Designing an antibody Fv against a zinc-ribbon domain-containing protein

The starting design is an antibody Fv that sits across a zinc-ribbon domain-containing protein, with VH mainly against a loop and VL spanning strands and a helical stretch. The structures are computed, so every effect on binding described here is a prediction rather than a measurement.

Target: MFIIWGTRPLTKNFGTTSQALTCRHCNNTSYFNIVSHKIWFTLYFIPIFPIEIERKIECPICEYGYSVKKEQFREILKEEGIGV

Starting design: VH: DVQLQESGPSLVKPSQTLSLTCSVTGDSVTRGFWSWIRKFPGNRLEYMGYVIDTGRVYYNPSLKSRISITRDTSKNQYYLDLNSVTTEDTATYYCANDTENYWGQGTLVTVSA VL: DIVLTQSPATLSVTPGNSVSLSCRASQSVLLQLHWYQQKSHESPRLLIKYASERESGIPSRFRGRGRGTRFRLSINSVETEDFGMYFCQQSLQPPATFGGGTKLEIK

In silico complex, binder last:
């Protein structure tokens, strides 16, 4: 029996901004995605705990966006009316 | 260490084109956002526009018919051209980089007959 | 364009005292509000990014807070080098816009 460990990237989309925003990078107007990008430590392919977390508000077209700290991310979700 | 420096004429006559150069050292103009911002007498700041890594430009709609921003990647410079200037275009002009962490020293351009 | 309204226009303070500067946006800018200091004959200097994050090298007496449409910059125990102009700037919607500024001057 072998111990198997690794990492797994997981992305969670919490929803979009309630306002359409104009992307500074691609100049398209869209509702930006409110996402977290996580890299998980796995044992036997089961995610155990996250080892890296990035929280972003990003353009759905070119993925340019704004990284946000955890506390600020929670406030943005509350402001946009997204339950977490 | 990133440095930006504006250069160009300090006096321009009305109806002429104002042309400025931003010389960049310590970073490449092919990365990020490279902006022009001006400060009028009376401490009002206006974001004029920018050029991004792909060469795409953005212009403030208030200036769109008169403004051009270009770059020369071989010289690591980017440029501002503002056509048909009036005395209302008298301001200190700044170049600045992405998220405006680095600014040039600014150059005063006076538009006067 | 998003209009940023700063108040007061001028703030006189004795060094050692604390002050608070206000910036109000005409519509939500989420957390995309930044604070700059500009002293006479100098370029603007970024103090606070994303409403509350101090830029590297900025003293801890500078503190930003707020979200959405209402933001404040606090300066605890003002020092003589702190006098000058303070601007807020939003970066959520192009064009980026600046507030009209608050002049911090010695009382």
């Amino acid at each position: 029996m072998f111990i198997i460990w690794g990492t797994r990237p997981l992305t969670k989309n919490f929803g979009t901004t309630s306002q359409a925003l104009t992307c500074r990078h691609c100049n398209n107007t869209s509702y930006f995605n409110i996402v977290s990008h996580k890299i998980w430590f796995t044992l036997y392919f089961i995610p155990i705990f996250p080892i890296e977390i990035e929280r972003k508000i990003e353009c759905p077209i070119c993925e340019y966006g704004y990284s946000v700290k955890k506390e600020q991310f929670r406030e943005i979700l509350k402001e946009e009316g997204i339950g977490v | 260490d990133v440095q930006l420096q504006e250069s160009g004429p300090s006096l321009v006559k009305p109806s002429q084109t104002l042309s400025l150069t931003c010389s960049v050292t310590g970073d490449s103009v092919t990365r990020g956002f490279w902006s022009w911002i001006r400060k009028f007498p009376g401490n009002r700041l206006e974001y004029m526009g920018y050029v991004i890594d792909t060469g795409r430009v953005y212009y403030n709609p208030s200036l769109k018919s008169r403004i051009s921003i270009t770059r020369d990647t071989s010289k690591n410079q980017y440029y501002l051209d503002l056509n048909s200037v009036t005395t209302e275009d008298t301001a200190t002009y700044y170049c600045a980089n992405d998220t405006e962490n680095y600014w040039g020293q600014g150059t005063l351009v006076t538009v006067s007959a | 364009d998003i209009v940023l309204t700063q108040s007061p226009a001028t703030l006189s303070v004795t060094p050692g005292n604390s002050v608070s500067l206000s910036c109000r946006a005409s519509q939500s800018v989420l957390l995309q509000l930044h604070w700059y200091q500009q002293k006479s004959h100098e370029s603007p200097r970024l103090l606070i990014k994303y409403a509350s994050e101090r830029e590297s090298g900025i003293p801890s007496r500078f503190r930003g807070r707020g979200r959405g449409t209402r933001f404040r910059l606090s300066i605890n125990s003002v020092e003589t080098e702190d006098f000058g102009m303070y601007f807020c700037q939003q970066s959520l919607q192009p064009p980026a816009t600046f507030g009209g500024g608050t002049k911090l001057e010695i009382k």

Numbering is sequential along each chain. Binder residues are marked VH or VL, and unmarked residues belong to the target. VH Phe33, Tyr47 and Tyr50 gather around target Arg24, while VH Ile52 rests on His25. VL Gln32 and Leu92 meet target Tyr66, and VL Leu31 lies against Gln72 and Ile76. Each variant is made from and compared with the template, the best design so far.

The first variant, VH Tyr50→Leu / VL Leu30→Tyr, is predicted to be very harmful. VH Tyr50 lies against Arg24 and hydrogen-bonds to its backbone, a bond leucine's side chain cannot make. VL Leu30 only grazes Ile57, Glu79 and Glu80. The variant cannot be placed reliably, and neither replacement can be blamed alone.

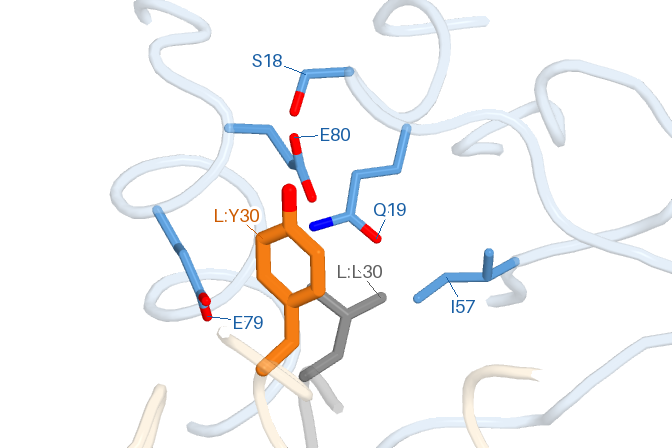
VL Leu30→Tyr is laid onto the template's pose, with the old side chain gray, the new one orange, and target residues including Ile57, Glu79 and Glu80 blue. These views use one predicted model apiece and draw its polar contacts as dashes; only those that persist from model to model count as bonds in the text.

For VH Phe33→Asn / VH Tyr50→Arg, the predicted effect is strongly negative. Two rings that touch Arg24 disappear, and no dependable binding arrangement emerges. An arginine so near Arg24 may also add charge repulsion.

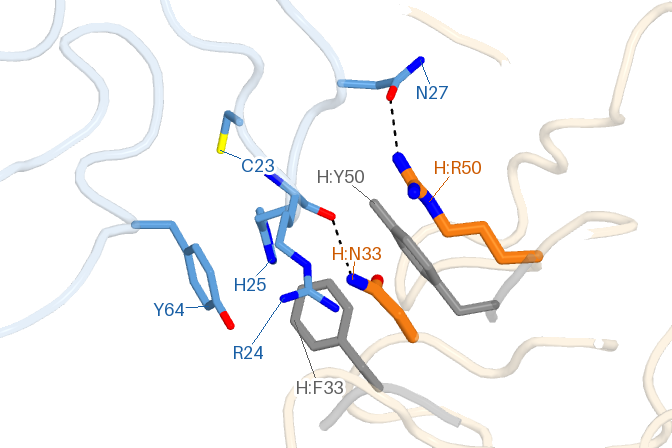
VH Phe33→Asn / VH Tyr50→Arg is shown with target Arg24, His25 and Tyr64.

VL Leu30→Ser alone makes the design far less likely to bind, by the model. Its position on the target becomes uncertain, a larger effect than the leucine's faint contacts can explain.

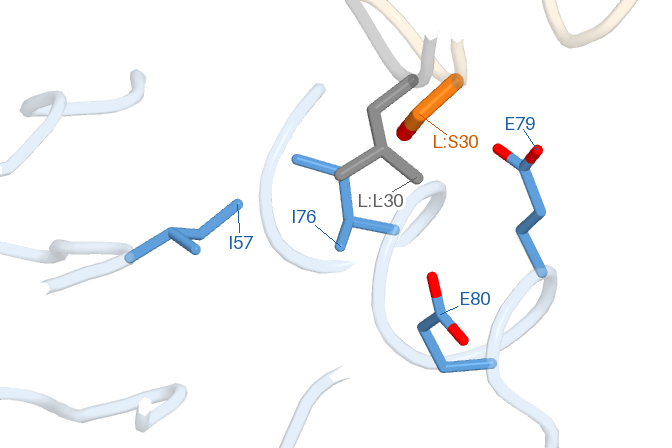
VL Leu30→Ser is laid onto the template's pose near target Ile57, Ile76, Glu79 and Glu80.

VH Phe33→Glu is predicted to be harmful. Glutamate could in principle pair with Arg24, but the model finds no convincing fit. Opposite charge seems a poor substitute for the broad nonpolar surface that phenylalanine offers Arg24 and Tyr64.

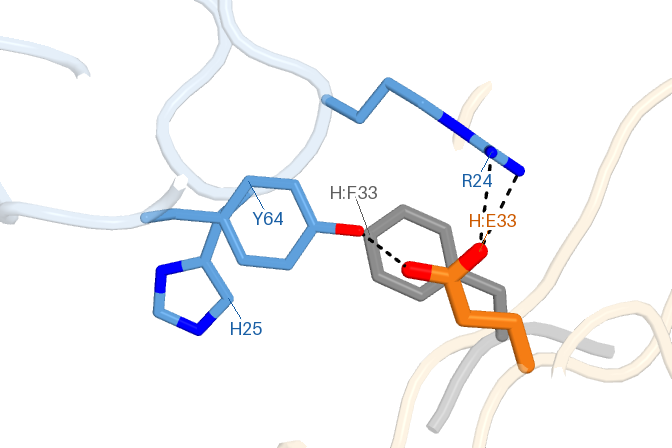
VH Phe33→Glu appears beside target Arg24, His25 and Tyr64.

With VH Phe33→Ser / VL Leu31→Gln, the model finds binding much less likely. Polar side chains replace nonpolar ones at two patches, one at Arg24 and Tyr64, the other at Gln72 and Ile76. Either loss could matter, and the new contacts are too uncertain to read.

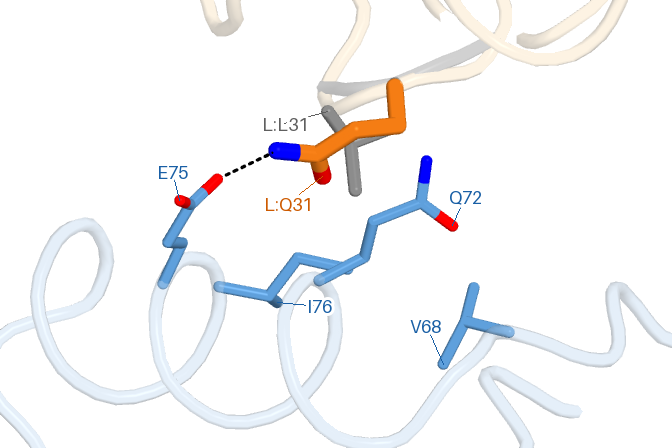
VL Leu31→Gln is shown with target Val68, Gln72, Glu75 and Ile76.

VL Gln93→Leu / VL Pro94→His has a negative predicted effect. In the template, the glutamine touches Leu21 and hydrogen-bonds to the backbone of Ala20 and Thr22, while the proline rests on Thr22. Leucine lacks that amide and histidine may loosen the loop, which could explain why no clear placement results.

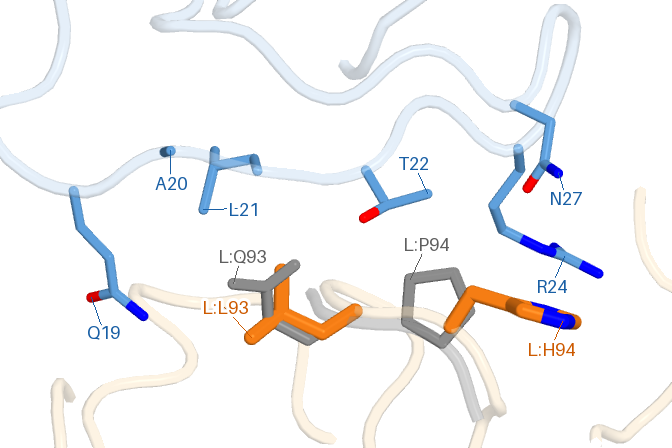
VL Gln93→Leu / VL Pro94→His appears with target Ala20, Leu21 and Thr22.

VH Asn101→Asp / VL Leu31→Phe is predicted to be helpful. The phenylalanine keeps the leucine's contacts with Gln72 and Ile76 and also reaches Glu75. VL Glu53 gains a salt bridge to Lys69 and VL Leu92 a backbone hydrogen bond to Tyr66, although VL Ser52 loses its bond to Gln72. The larger ring plausibly covers the helix better. VH position 101 has no lasting target contact before or after, but an indirect contribution remains possible. Both replacements enter the template.

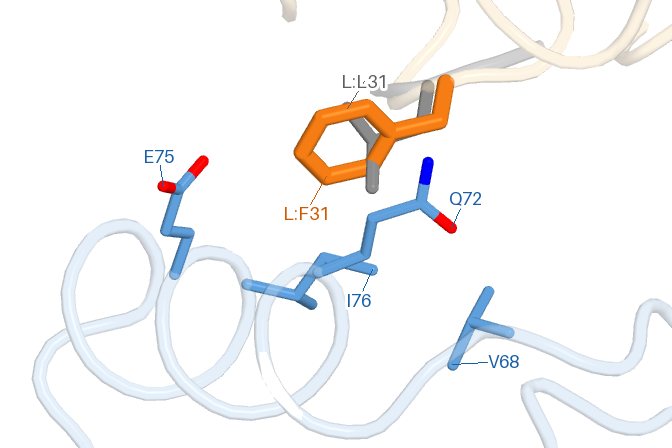
VL Leu31→Phe is shown with target Val68, Gln72, Glu75 and Ile76.

For VL Gln32→Leu / VL Leu92→Val, the predicted effect is positive. VL Leu32 meets Tyr66 as the glutamine did, while the smaller VL Val92 keeps Leu21 and gives up Tyr66. Their neighbors adjust: VL Leu30 settles against Gln19 and Leu21, VL Phe31 trades Gln72 and Glu75 for Ile57, and the salt bridge to Lys69 is lost. A better nonpolar fit over the strands may account for the gain. The pair is carried forward.

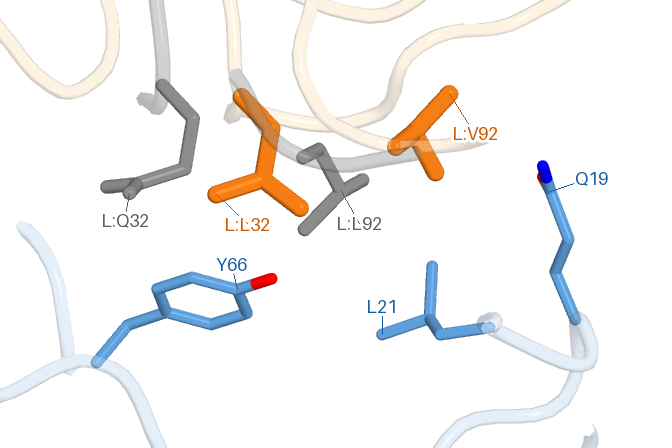
VL Gln32→Leu / VL Leu92→Val appears beside target Gln19, Leu21 and Tyr66.

VH Tyr50→Leu / VH Ile52→Asp leaves the design far less likely to bind, by the model. The tyrosine that holds Arg24 is removed, and a charge replaces the nonpolar side chain against His25. No trustworthy complex results. Every loss of VH Tyr50 so far fares badly, though always alongside another replacement.

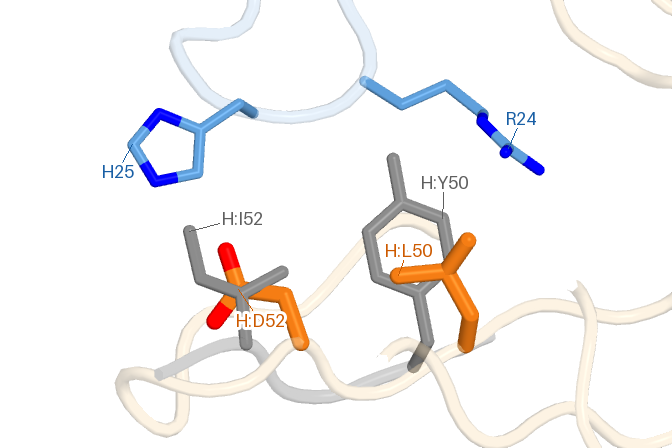
VH Tyr50→Leu / VH Ile52→Asp is shown with target Arg24 and His25.

VH Phe33→Leu / VL Ser28→Tyr is predicted to be very harmful. VH Phe33 by now touches Arg24, His25 and Tyr64, whereas leucine reaches only Arg24. VL Ser28 merely brushes Gln19, while the tyrosine hydrogen-bonds to Gln19 and Glu79, and VL Leu30 loses Gln19. VH Asp98 and VH Glu100 also gain polar contacts with Arg24. Added bonds thus need not mean a better design. Lost packing may outweigh them, but the contacts do not settle the cause.

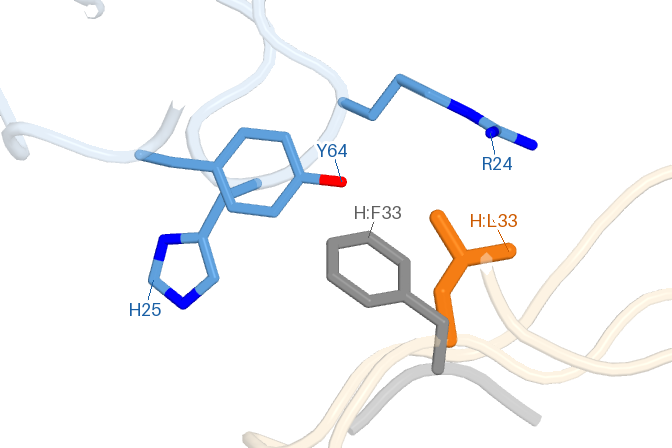
VH Phe33→Leu appears with target Arg24, His25 and Tyr64.

The predicted effect of VH Thr99→Ile is neutral. Both side chains only skim Arg24 and Tyr64, so the extra nonpolar surface apparently finds little to cover. The template keeps threonine.

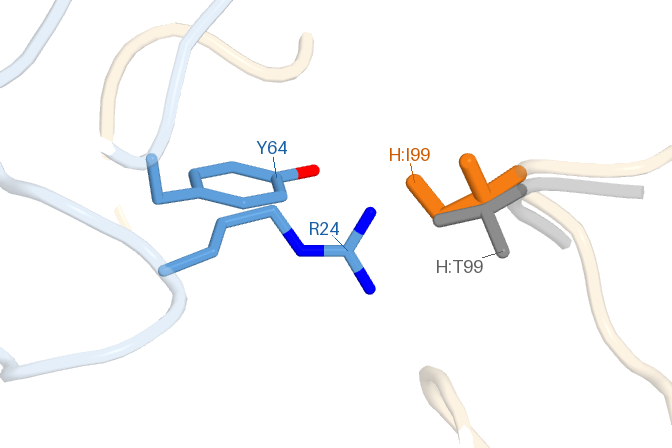
VH Thr99→Ile is shown near target Arg24 and Tyr64.

VL Ala51→Arg makes binding more likely, by the model. Alanine has no consistent contact, but arginine lies along Gln72, hydrogen-bonds to it and forms a salt bridge with Glu79. Its length and positive charge appear well suited to this acidic helix face. Here the gain belongs to a single replacement, which joins the template.

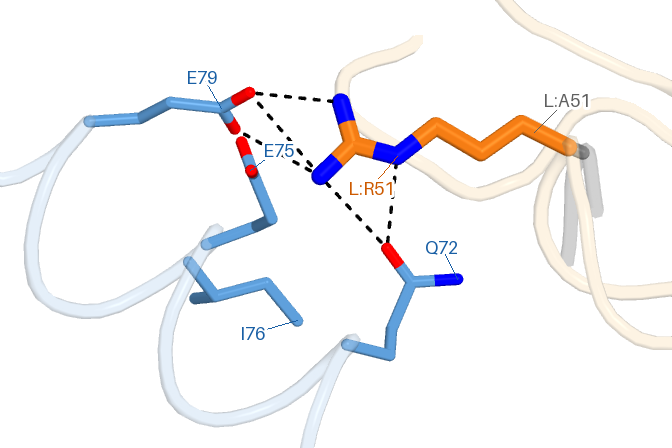
VL Ala51→Arg appears with target Gln72, Glu75, Ile76 and Glu79.

VL Val92→Ile is predicted to be harmless, with no clear gain. Both branched side chains rest on Leu21, and the extra carbon finds no new partner. Valine stays.

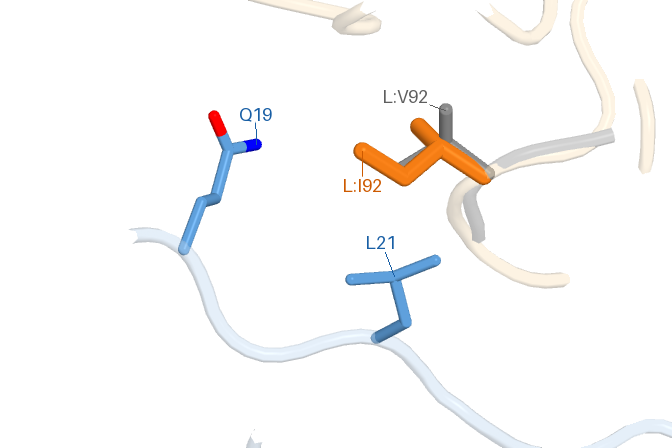
VL Val92→Ile is shown beside target Gln19 and Leu21.

With VL Leu30→Ser / VL Val92→Ile, predicted binding is about unchanged. Serine gives up Leu21 and only grazes Gln19, and VL Phe31 loses Val68. The isoleucine, however, now touches both Gln19 and Leu21, and its backbone hydrogen-bonds to that of Thr22. Since the same serine is very harmful in the starting design's prediction, either the isoleucine or the intervening replacements may cushion it here. The template is retained.

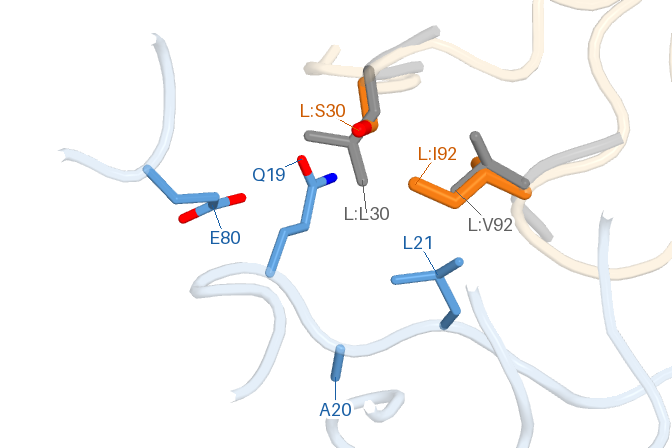
VL Leu30→Ser / VL Val92→Ile appears with target Gln19, Ala20, Leu21 and Glu80.

VH Phe33→Ile / VL Leu30→Phe has a roughly neutral predicted effect. Isoleucine keeps Arg24 and Tyr64 but loses His25. The new phenylalanine keeps Leu21 and exchanges Gln19 for Thr17, Ile76 and Glu80. A loss and a gain may cancel, or both replacements may simply be tolerated. Neither is adopted.

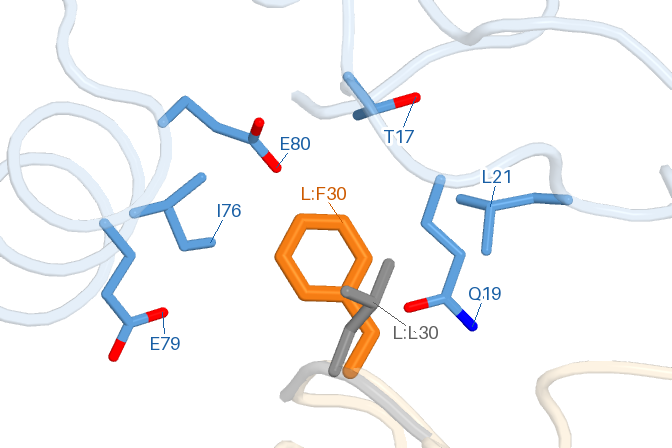
VL Leu30→Phe is shown with target Thr17, Leu21, Ile76 and Glu80.

The best design overall carries VH Asn101→Asp / VL Leu31→Phe / VL Gln32→Leu / VL Ala51→Arg / VL Leu92→Val. The model places it confidently and finds it far more likely to bind than the starting design.

Final design: VH: DVQLQESGPSLVKPSQTLSLTCSVTGDSVTRGFWSWIRKFPGNRLEYMGYVIDTGRVYYNPSLKSRISITRDTSKNQYYLDLNSVTTEDTATYYCANDTEDYWGQGTLVTVSA VL: DIVLTQSPATLSVTPGNSVSLSCRASQSVLFLLHWYQQKSHESPRLLIKYRSERESGIPSRFRGRGRGTRFRLSINSVETEDFGMYFCQQSVQPPATFGGGTKLEIK

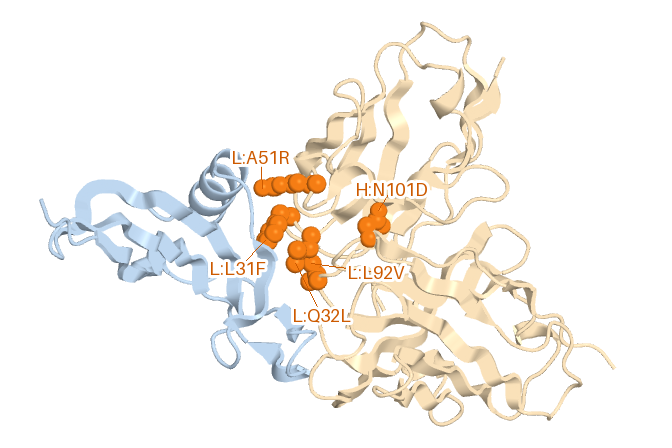
The whole final complex shows the target in pale blue and the binder in pale orange, with side chains that differ from the start as orange spheres.

The predictions favor a binder that encloses the target's Arg24 and His25 with rings and hydrogen bonds. VH Phe33, Tyr50 and Ile52 supply the packing, supported by polar contacts from VH Tyr47, Asp53, Arg56 and Asp98. Phenylalanine is the safest choice at VH position 33, although isoleucine is tolerated in one pairing.

Over target Leu21, Ile57, Tyr66, Val68 and Ile76, they favor nonpolar side chains: phenylalanine at VL position 31, leucine at VL 32, and valine or isoleucine at VL 92. Toward Gln72 and Glu79, they favor a long, positive arginine at VL 51. They argue against polar or charged residues at VH 33, against giving up VH Tyr50, and against replacing VL Gln93 and Pro94 together, though much of that evidence comes from paired replacements. Shrinking VL Leu30 is a risk that appears to depend on its neighbors.